Q: The target is a murein L,D-transpeptidase catalytic domain family protein from Sphingorhabdus, possibly a single domain of it.

Target sequence: MHKSRIRNHDLIALADFSKPSRDPRFYIVDLRNGSSAHYLVAHGKGSDPSHSGWVQNFSNVHGSEATSAGSYLVSDTYIGQYGESRRLIGLDPQNDQAEARAIVIHPAWYVNQSLIHDQGKIGRSQGCFAFAKNDINVILERVAPGCLLYADKV

Starting minibinder: MEEEDEEERRLRRRQRRLLRALTRAYQRLVDLVAEVLFNPGASRKRRRRLRKRLRKIYEEILDLVDELEPLRERRRRYRRFFRRRDRHRRRRRR

This is the structural model for those sequences.
């Protein structure tokens, strides 16, 4: 029996949804030296129906369009409707429908500083972890298959 | 010079302590995730307890990352000043 599917222990990715979408609230933390890099990340429409810029709730329900909290295994890359995307596998009951819901890391036009300047917030996904087009290549390179991503609001 | 070396040693020691704590917290998180994966069908009560444990470790990791960030910046700024001083002294020895 496998003990853990997490095989890349050089870093951990964290999504801090206690912060608003205008803050760079996605952290890539290098576990070898303690450094971190911070990026904007969008949350799902179902987590913020009024588009306040703040996550109000999480949901694991298919069709909710909400972000799910919890632990994710970072899996394979594929080319989807948004471009190059990274599959995520839910690792605990908070997000164990992630694969069935097609929750992935992907680029999005609605994640950028211009929107923050104009509206005080970025856009929302359908539950996925969406990143600026300028950031996605670094995200996909560093947050490689086998990494742990943890998302929560505390 | 020796006071500056002592300050750098203090910063390095603290950074190492925090990094060890971060690594240990990460390992505890990975172990807990594995425990959850190997116990499907856990009771609602057990799942609630596991979720609380996950969040507690996550908060610890966030706190450690926050503590490490300004410490790393202070060390970089400190080393940059030393490099400039050393370069300046070498030029004056000509």
């Amino acid at each position: 029996m496998h003990k853990s599917r997490i095989r890349n222990h050089d870093l951990i990715a964290l999504a801090d949804f206690s912060k608003p979408s205008r803050d760079p609230r996605f952290y890539i933390v290098d576990l070898r030296n303690g450094s971190s890099a911070h990026y904007l990340v969008a949350h799902g429409k179902g987590s913020d129906p009024s588009h306040s810029g703040w996550v109000q709730n999480f949901s694991n329900v298919h069709g909710s369009e909400a972000t799910s909290a919890g632990s994710y295994l970072v899996s394979d890359t594929y080319i989807g409707q948004y471009g190059e995307s990274r599959r995520l596998i839910g690792l605990d009951p908070q997000n164990d429908q992630a694969e069935a819901r097609a929750i992935v890391i992907h680029p999005a036009w609605y994640v950028n500083q211009s929107l923050i300047h104009d509206q005080g917030k970025i856009g929302r996904s359908q539950g996925c972890f969406a990143f600026a087009k300028n950031d996605i290549n670094v995200i996909l390179e560093r947050v490689a298959p086998g990494c742990l991503l943890y998302a929560d609001k505390v | 010079m020796e006071e500056e070396d002592e300050e750098e040693r203090r910063l390095r020691r603290r950074q190492r302590r925090l990094l060890r704590a971060l690594t240990r917290a990460y390992q505890r998180l990975v172990d807990l995730v594995a425990e959850v994966l190997f116990n499907p069908g856990a009771s609602r009560k057990r799942r609630r307890r596991l979720r609380k444990r996950l969040r507690k470790i996550y908060e610890e990791i966030l706190d450690l990352v926050d503590e490490l960030e300004p410490l790393r910046e202070r060390r970089r700024r400190y080393r940059r000043f030393f490099r400039r001083r050393d370069r300046h002294r070498r030029r004056r020895r000509r």

A: All structures and outcomes here are computed, and none has been tested by experiment.

Q: Is the binder mutation L54Y predicted to enhance affinity, reduce it or be neutral?

A: To reduce it sharply. L54, in the binder's second helix, rests against the target's D92 and Y150, whereas the mutant cannot be placed reliably on the target. The ring may be too bulky here. The starting design remains the parent.

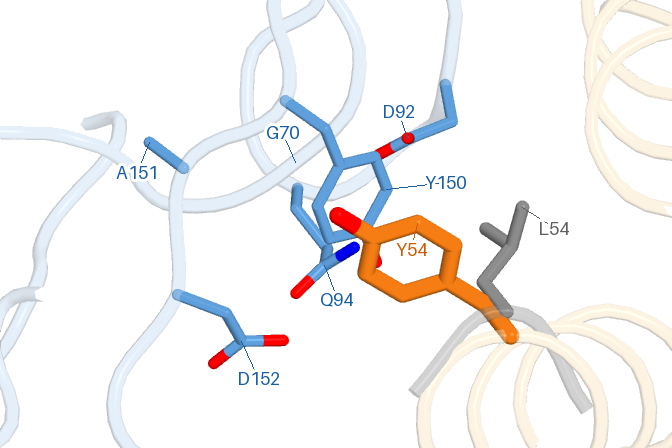
L54Y laid onto the parent's pose near target D92, Q94 and Y150, with the old side chain gray, the new one orange and target residues blue. Each close-up shows one of several predicted models, with close polar atoms joined by dashes; the text follows the consensus of the predictions, so the two can differ.

Q: Is L54Q bad news for binding?

A: No, the prediction is good news, and this mutant becomes the parent. Glutamine keeps the contact with target Y150 and hydrogen-bonds to D92, which leucine could only touch. A polar tip probably suits that acidic neighbor. Binder R55 also gains a hydrogen bond to the backbone of target K153.

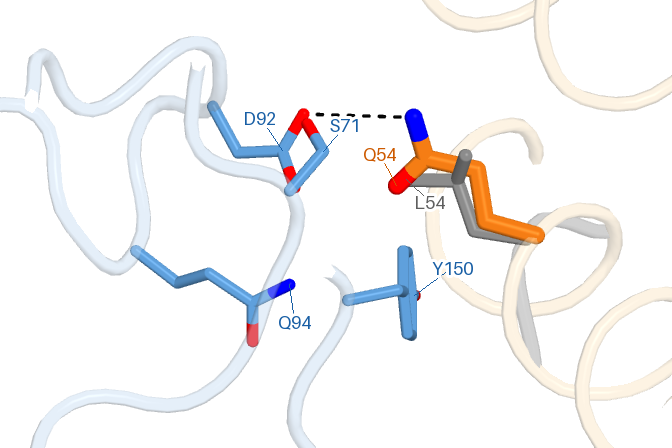
L54Q with target S71, D92, Q94 and Y150.

Q: Suppose Q54V is introduced. What happens?

A: Predicted binding weakens greatly. Valine still meets target Y150 but loses the hydrogen bond to D92, suggesting that this site rewards both reach and polarity. Q54 stays.

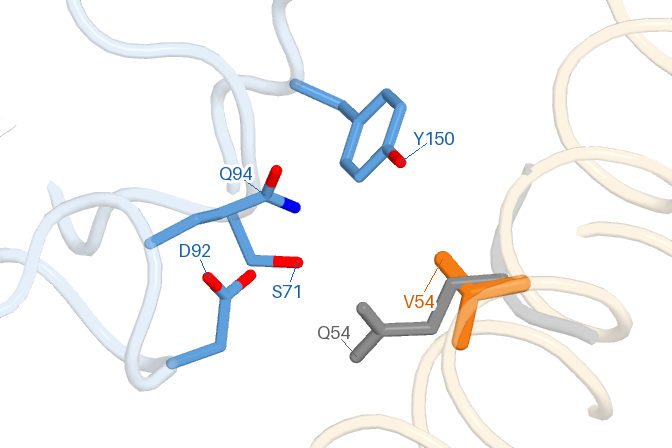
Q54V with target S71, D92, Q94 and Y150.

Q: Does R51M favor or disfavor binding?

A: The model disfavors it. R51, in the second helix, hydrogen-bonds to target Q94 and forms a salt bridge with D152. Methionine lies against target D92 and P93 instead, which apparently cannot replace those polar links.

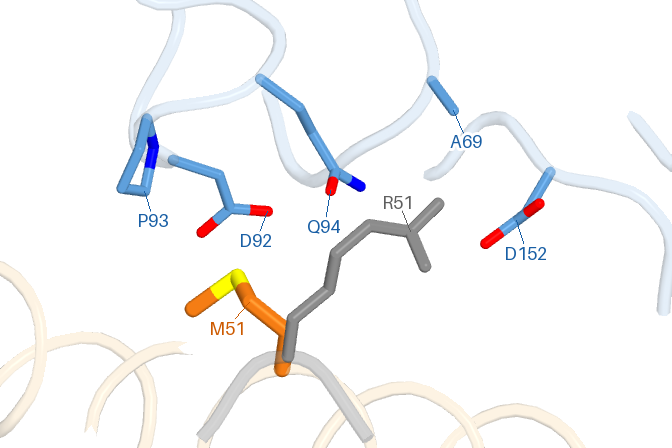
R51M with target D92, P93, Q94 and D152.

Q: True or false: R55F changes binding very little.

A: False; predicted binding deteriorates badly. Phenylalanine stays beside target D152 and V154 and gains a hydrogen bond from its backbone to Y150, but arginine's salt bridge to D152 and hydrogen bond to K153 are gone. This mutant alone cannot tell us whether those losses or the rigid ring are responsible.

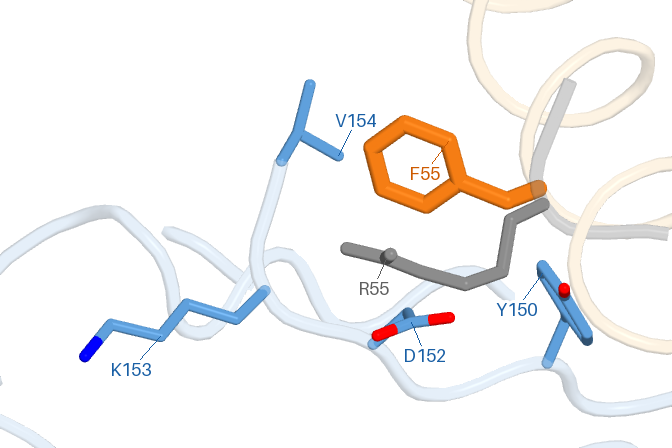
R55F with target Y150, D152, K153 and V154.

Q: Does R47Q retain, exceed or fall short of the parent's binding?

A: It is expected to retain it, so the parent is unchanged. Both side chains lean on target P93 from the second helix, a contact that seems to need no positive charge.

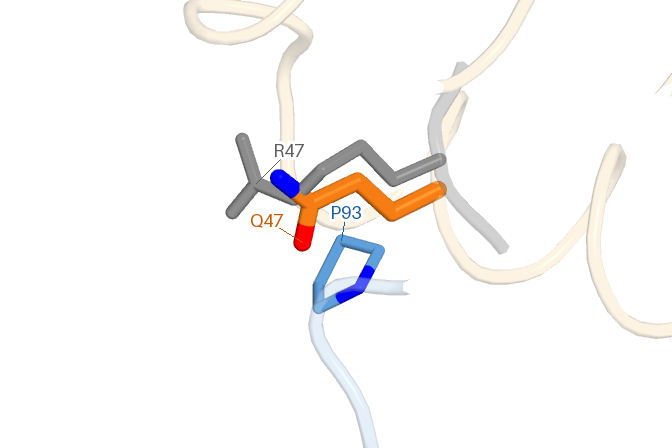
R47Q with target P93.

Q: How would you classify E59A?

A: As neutral in the prediction, and it is not carried forward. Glutamate lies against target V154, while alanine only grazes it. That contact probably contributes little.

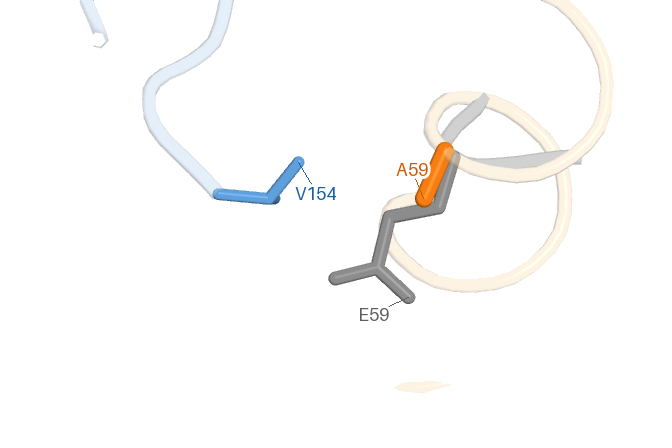
E59A with target V154.

Q: Is I61K bad news?

A: Yes, very bad for predicted binding. I61, in the second helix, only brushes I12 and L14 on a target strand, yet with lysine there is no dependable model of the complex. A charge is probably costly beside these hydrophobic residues, however light the original contact.

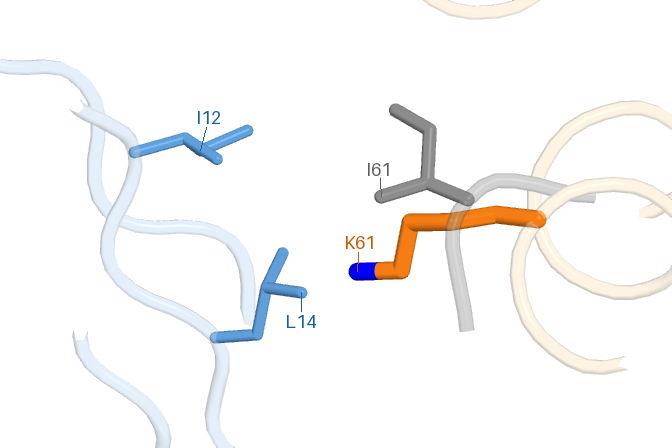
I61K laid onto the parent's pose, with target I12 and L14.

Q: What would L19K do to binding?

A: It is predicted to weaken it. L19, in the first helix, sits against R32 and N33 in a target loop. Lysine touches N33 and G34 instead, perhaps because its positive charge steers it away from R32.

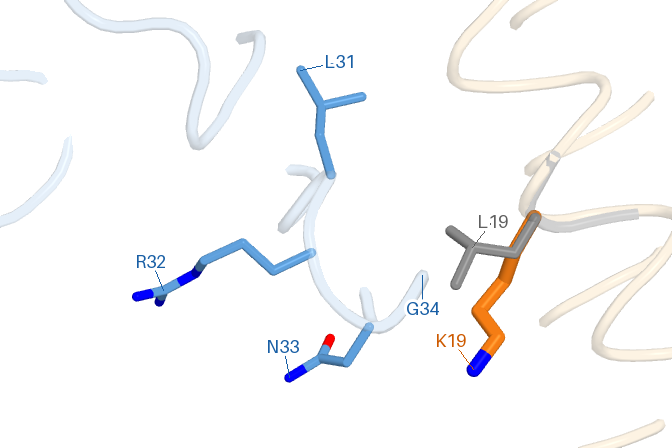
L19K with target L31, R32, N33 and G34.

Q: Does L29R favor or disfavor binding?

A: It strongly disfavors modelled binding. L29, in the first helix, nestles against target L148 and Y150, while arginine only skims them. Binder Y26 and Y58 also lose hydrogen bonds to target H9 and A15. A long, charged side chain seems to unsettle this hydrophobic patch and its surroundings.

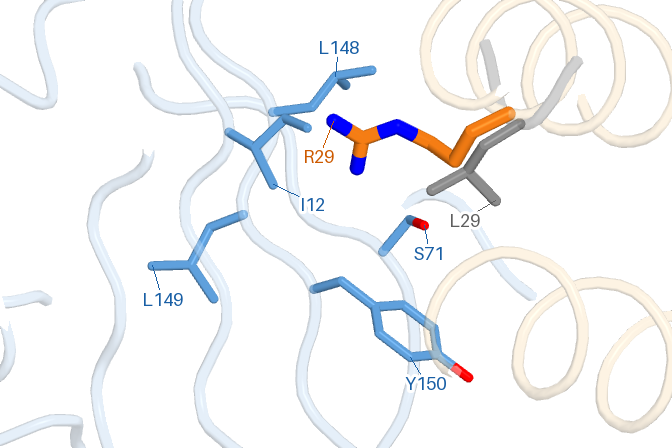
L29R with target S71, L148, L149 and Y150.

Q: True or false: R55I changes binding very little.

A: True, as predicted, and R55 stays. Isoleucine touches target D152 but gives up the salt bridge, the hydrogen bond to K153 and the contact with V154. Those links therefore look dispensable, and phenylalanine's trouble more likely comes from its size or shape.

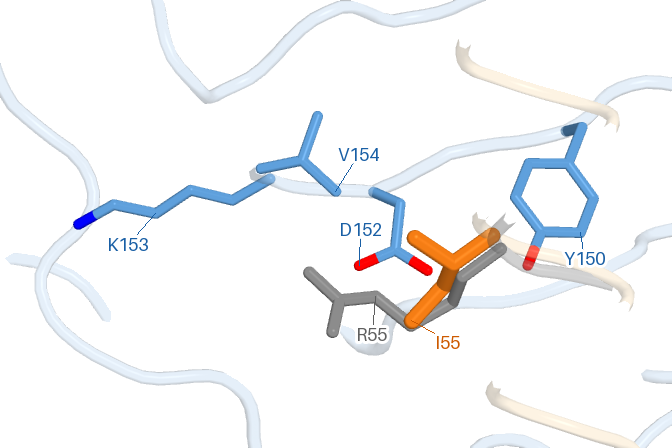
R55I with target Y150, D152, K153 and V154.

Q: How does V65Q measure up to the parent?

A: Its predicted binding falls far short. V65, in the second helix, meets V29 on a target strand, and the mutant has no trustworthy placement. This snug, nonpolar pairing probably cannot accommodate a longer, polar side chain.

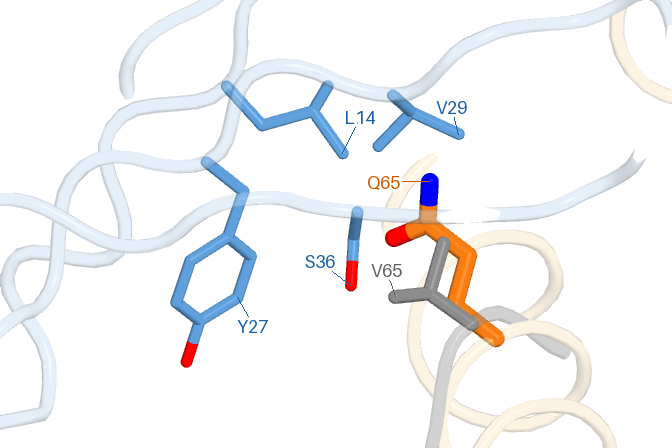
V65Q laid onto the parent's pose, with target L14, Y27, V29 and S36.

Q: Is R72P affinity-enhancing, affinity-reducing or neutral?

A: Affinity-reducing, by the prediction. R72 lies against target S35, whereas proline makes no lasting contact with the target. Proline also lacks the backbone NH that a helix needs, so distortion of the second helix may contribute.

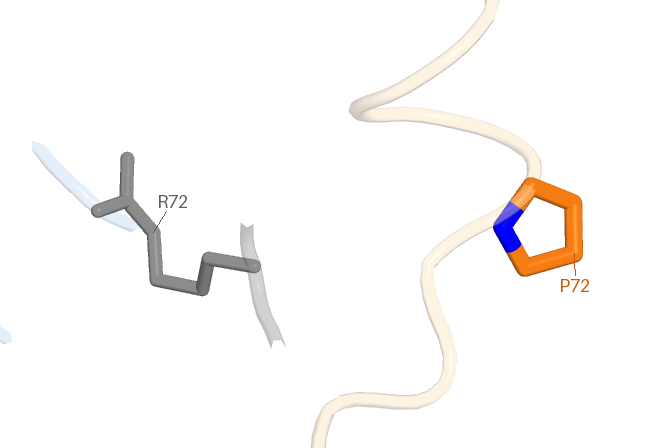
R72P with the old binder laid onto the new pose, and no target residue close enough to be drawn.

Q: Is T23P bad news?

A: Yes, binding is expected to suffer. Both residues only graze target L31, so the local contact does not explain it. Proline may bend the first helix, which would fit binder L19 losing touch with target R32.

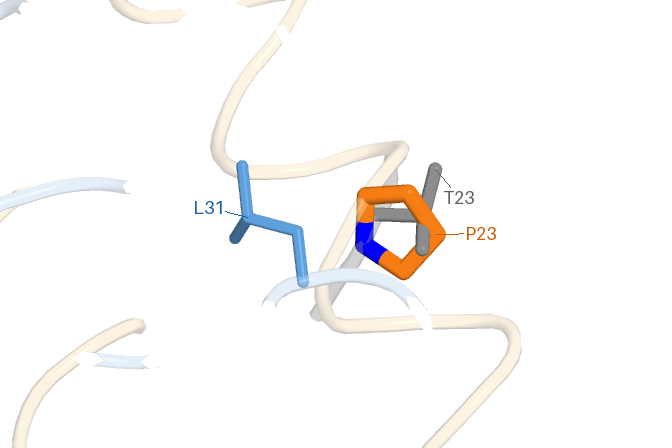
T23P with target L31.

Q: Suppose R51K is introduced. What then?

A: Binding likely weakens in the model. Lysine keeps the positive charge and the hydrogen bond to target Q94, but not the salt bridge to D152. Methionine loses that bridge too, so arginine's longer reach and broad charged tip probably matter here.

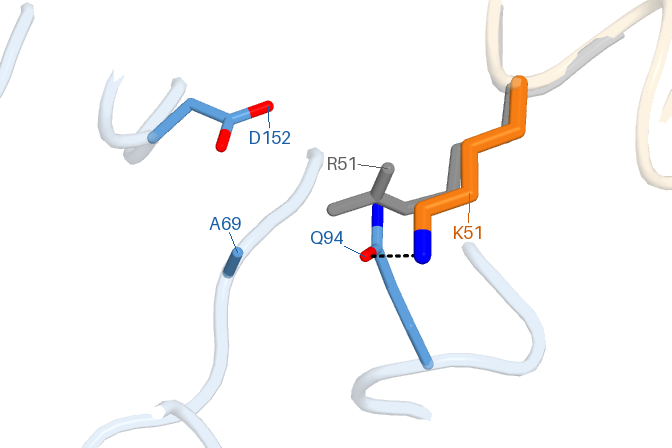
R51K with target A69, Q94 and D152.

Q: Does R47D favor or disfavor binding?

A: It is predicted to do neither, and the parent stands. Aspartate touches target P93 as arginine does. With positive, neutral and negative side chains faring alike, this position appears indifferent to charge.

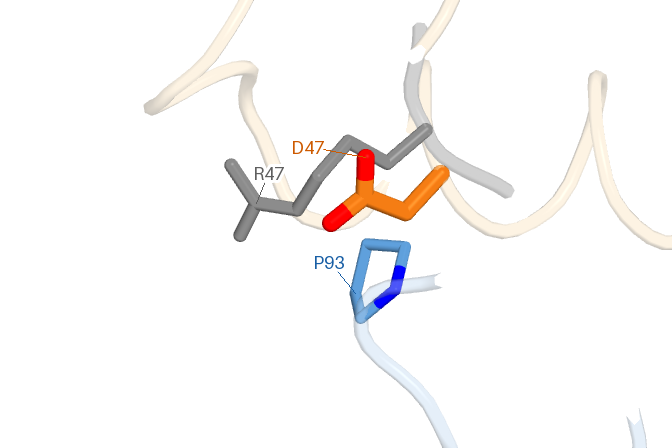
R47D with target P93.

Q: True or false: Y58F changes binding very little.

A: False; predicted binding improves, and this mutant becomes the parent. The ring, in the second helix, keeps its contacts with target L14, Y150, D152 and V154 and adds D16, although tyrosine's hydrogen bonds to the backbone of A15 and D152 vanish. Binder Q54 also gains a hydrogen bond to target Q94. The ring may settle better without a hydroxyl to accommodate.

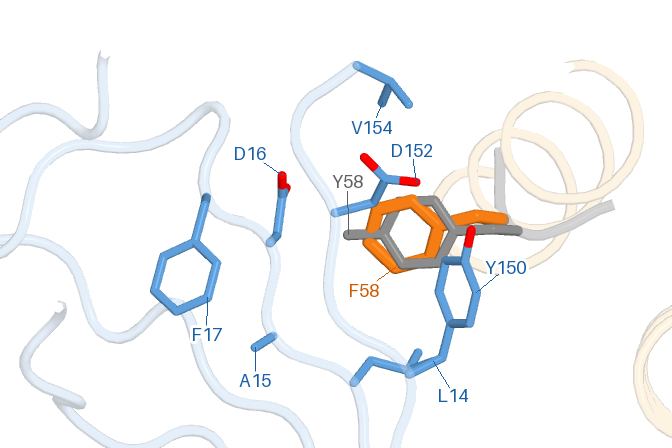
Y58F with target L14, A15, D16, Y150, D152 and V154.

Q: Does Y26F retain, exceed or fall short of that parent's binding?

A: It retains the predicted binding and is not carried forward. This ring, in the first helix, stays against target H9, I12 and L31, losing a hydrogen bond to H9 and gaining contact with L148. Either the hydroxyl matters little or the two changes offset each other.

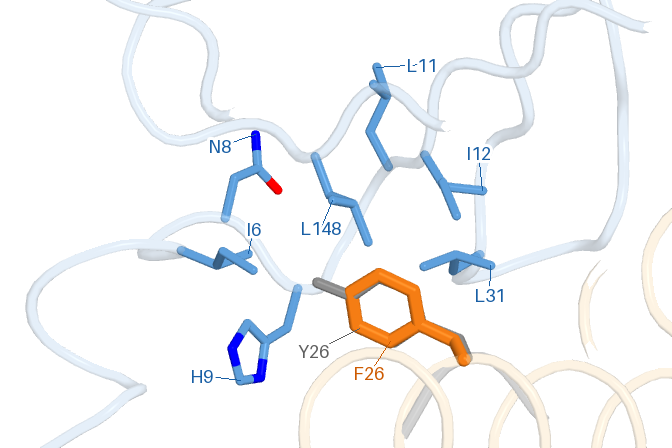
Y26F with target H9, I12, L31 and L148.

Q: Which design is best overall?

A: The one carrying L54Q and Y58F. Its predicted binding is far better than the starting design's, and its interface is modelled with confidence.

Final sequence: MEEEDEEERRLRRRQRRLLRALTRAYQRLVDLVAEVLFNPGASRKRRRRLRKRQRKIFEEILDLVDELEPLRERRRRYRRFFRRRDRHRRRRRR

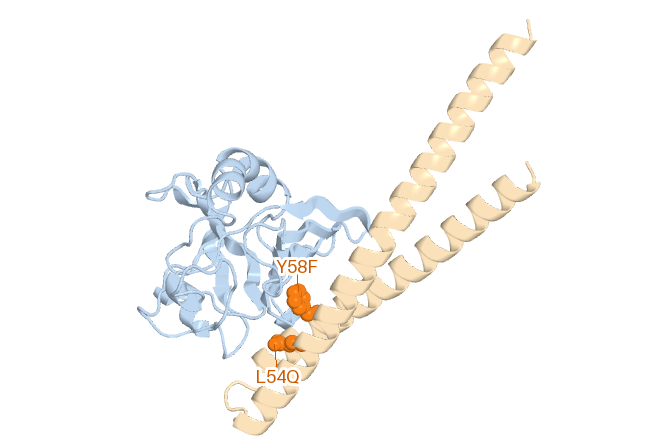
The final complex, with the target pale blue, the binder pale orange and the side chains changed by L54Q and Y58F as orange spheres.

Q: What does this target want from a binder?

A: The predictions favor two helices laying nonpolar side chains across the target's strands: binder L29 against L148 and Y150, F58 against L14 and Y150, I61 against L14, and V65 against V29. Binder L19 is preferred to lysine beside the target's R32 loop, and either tyrosine or phenylalanine serves at binder position 26.

Next to that surface, they favor well-placed polar groups, with binder Q54 hydrogen-bonding to target D92 and Q94, and binder R51 reaching target D152. Binder positions 47 and 59 tolerate the changes tried, and position 55 accepts isoleucine as well as arginine.

The predictions argue against charged or polar replacements at binder positions 19, 29, 61 and 65, tyrosine or valine at 54, phenylalanine at 55, lysine or methionine at 51, and proline at the helical positions 23 and 72.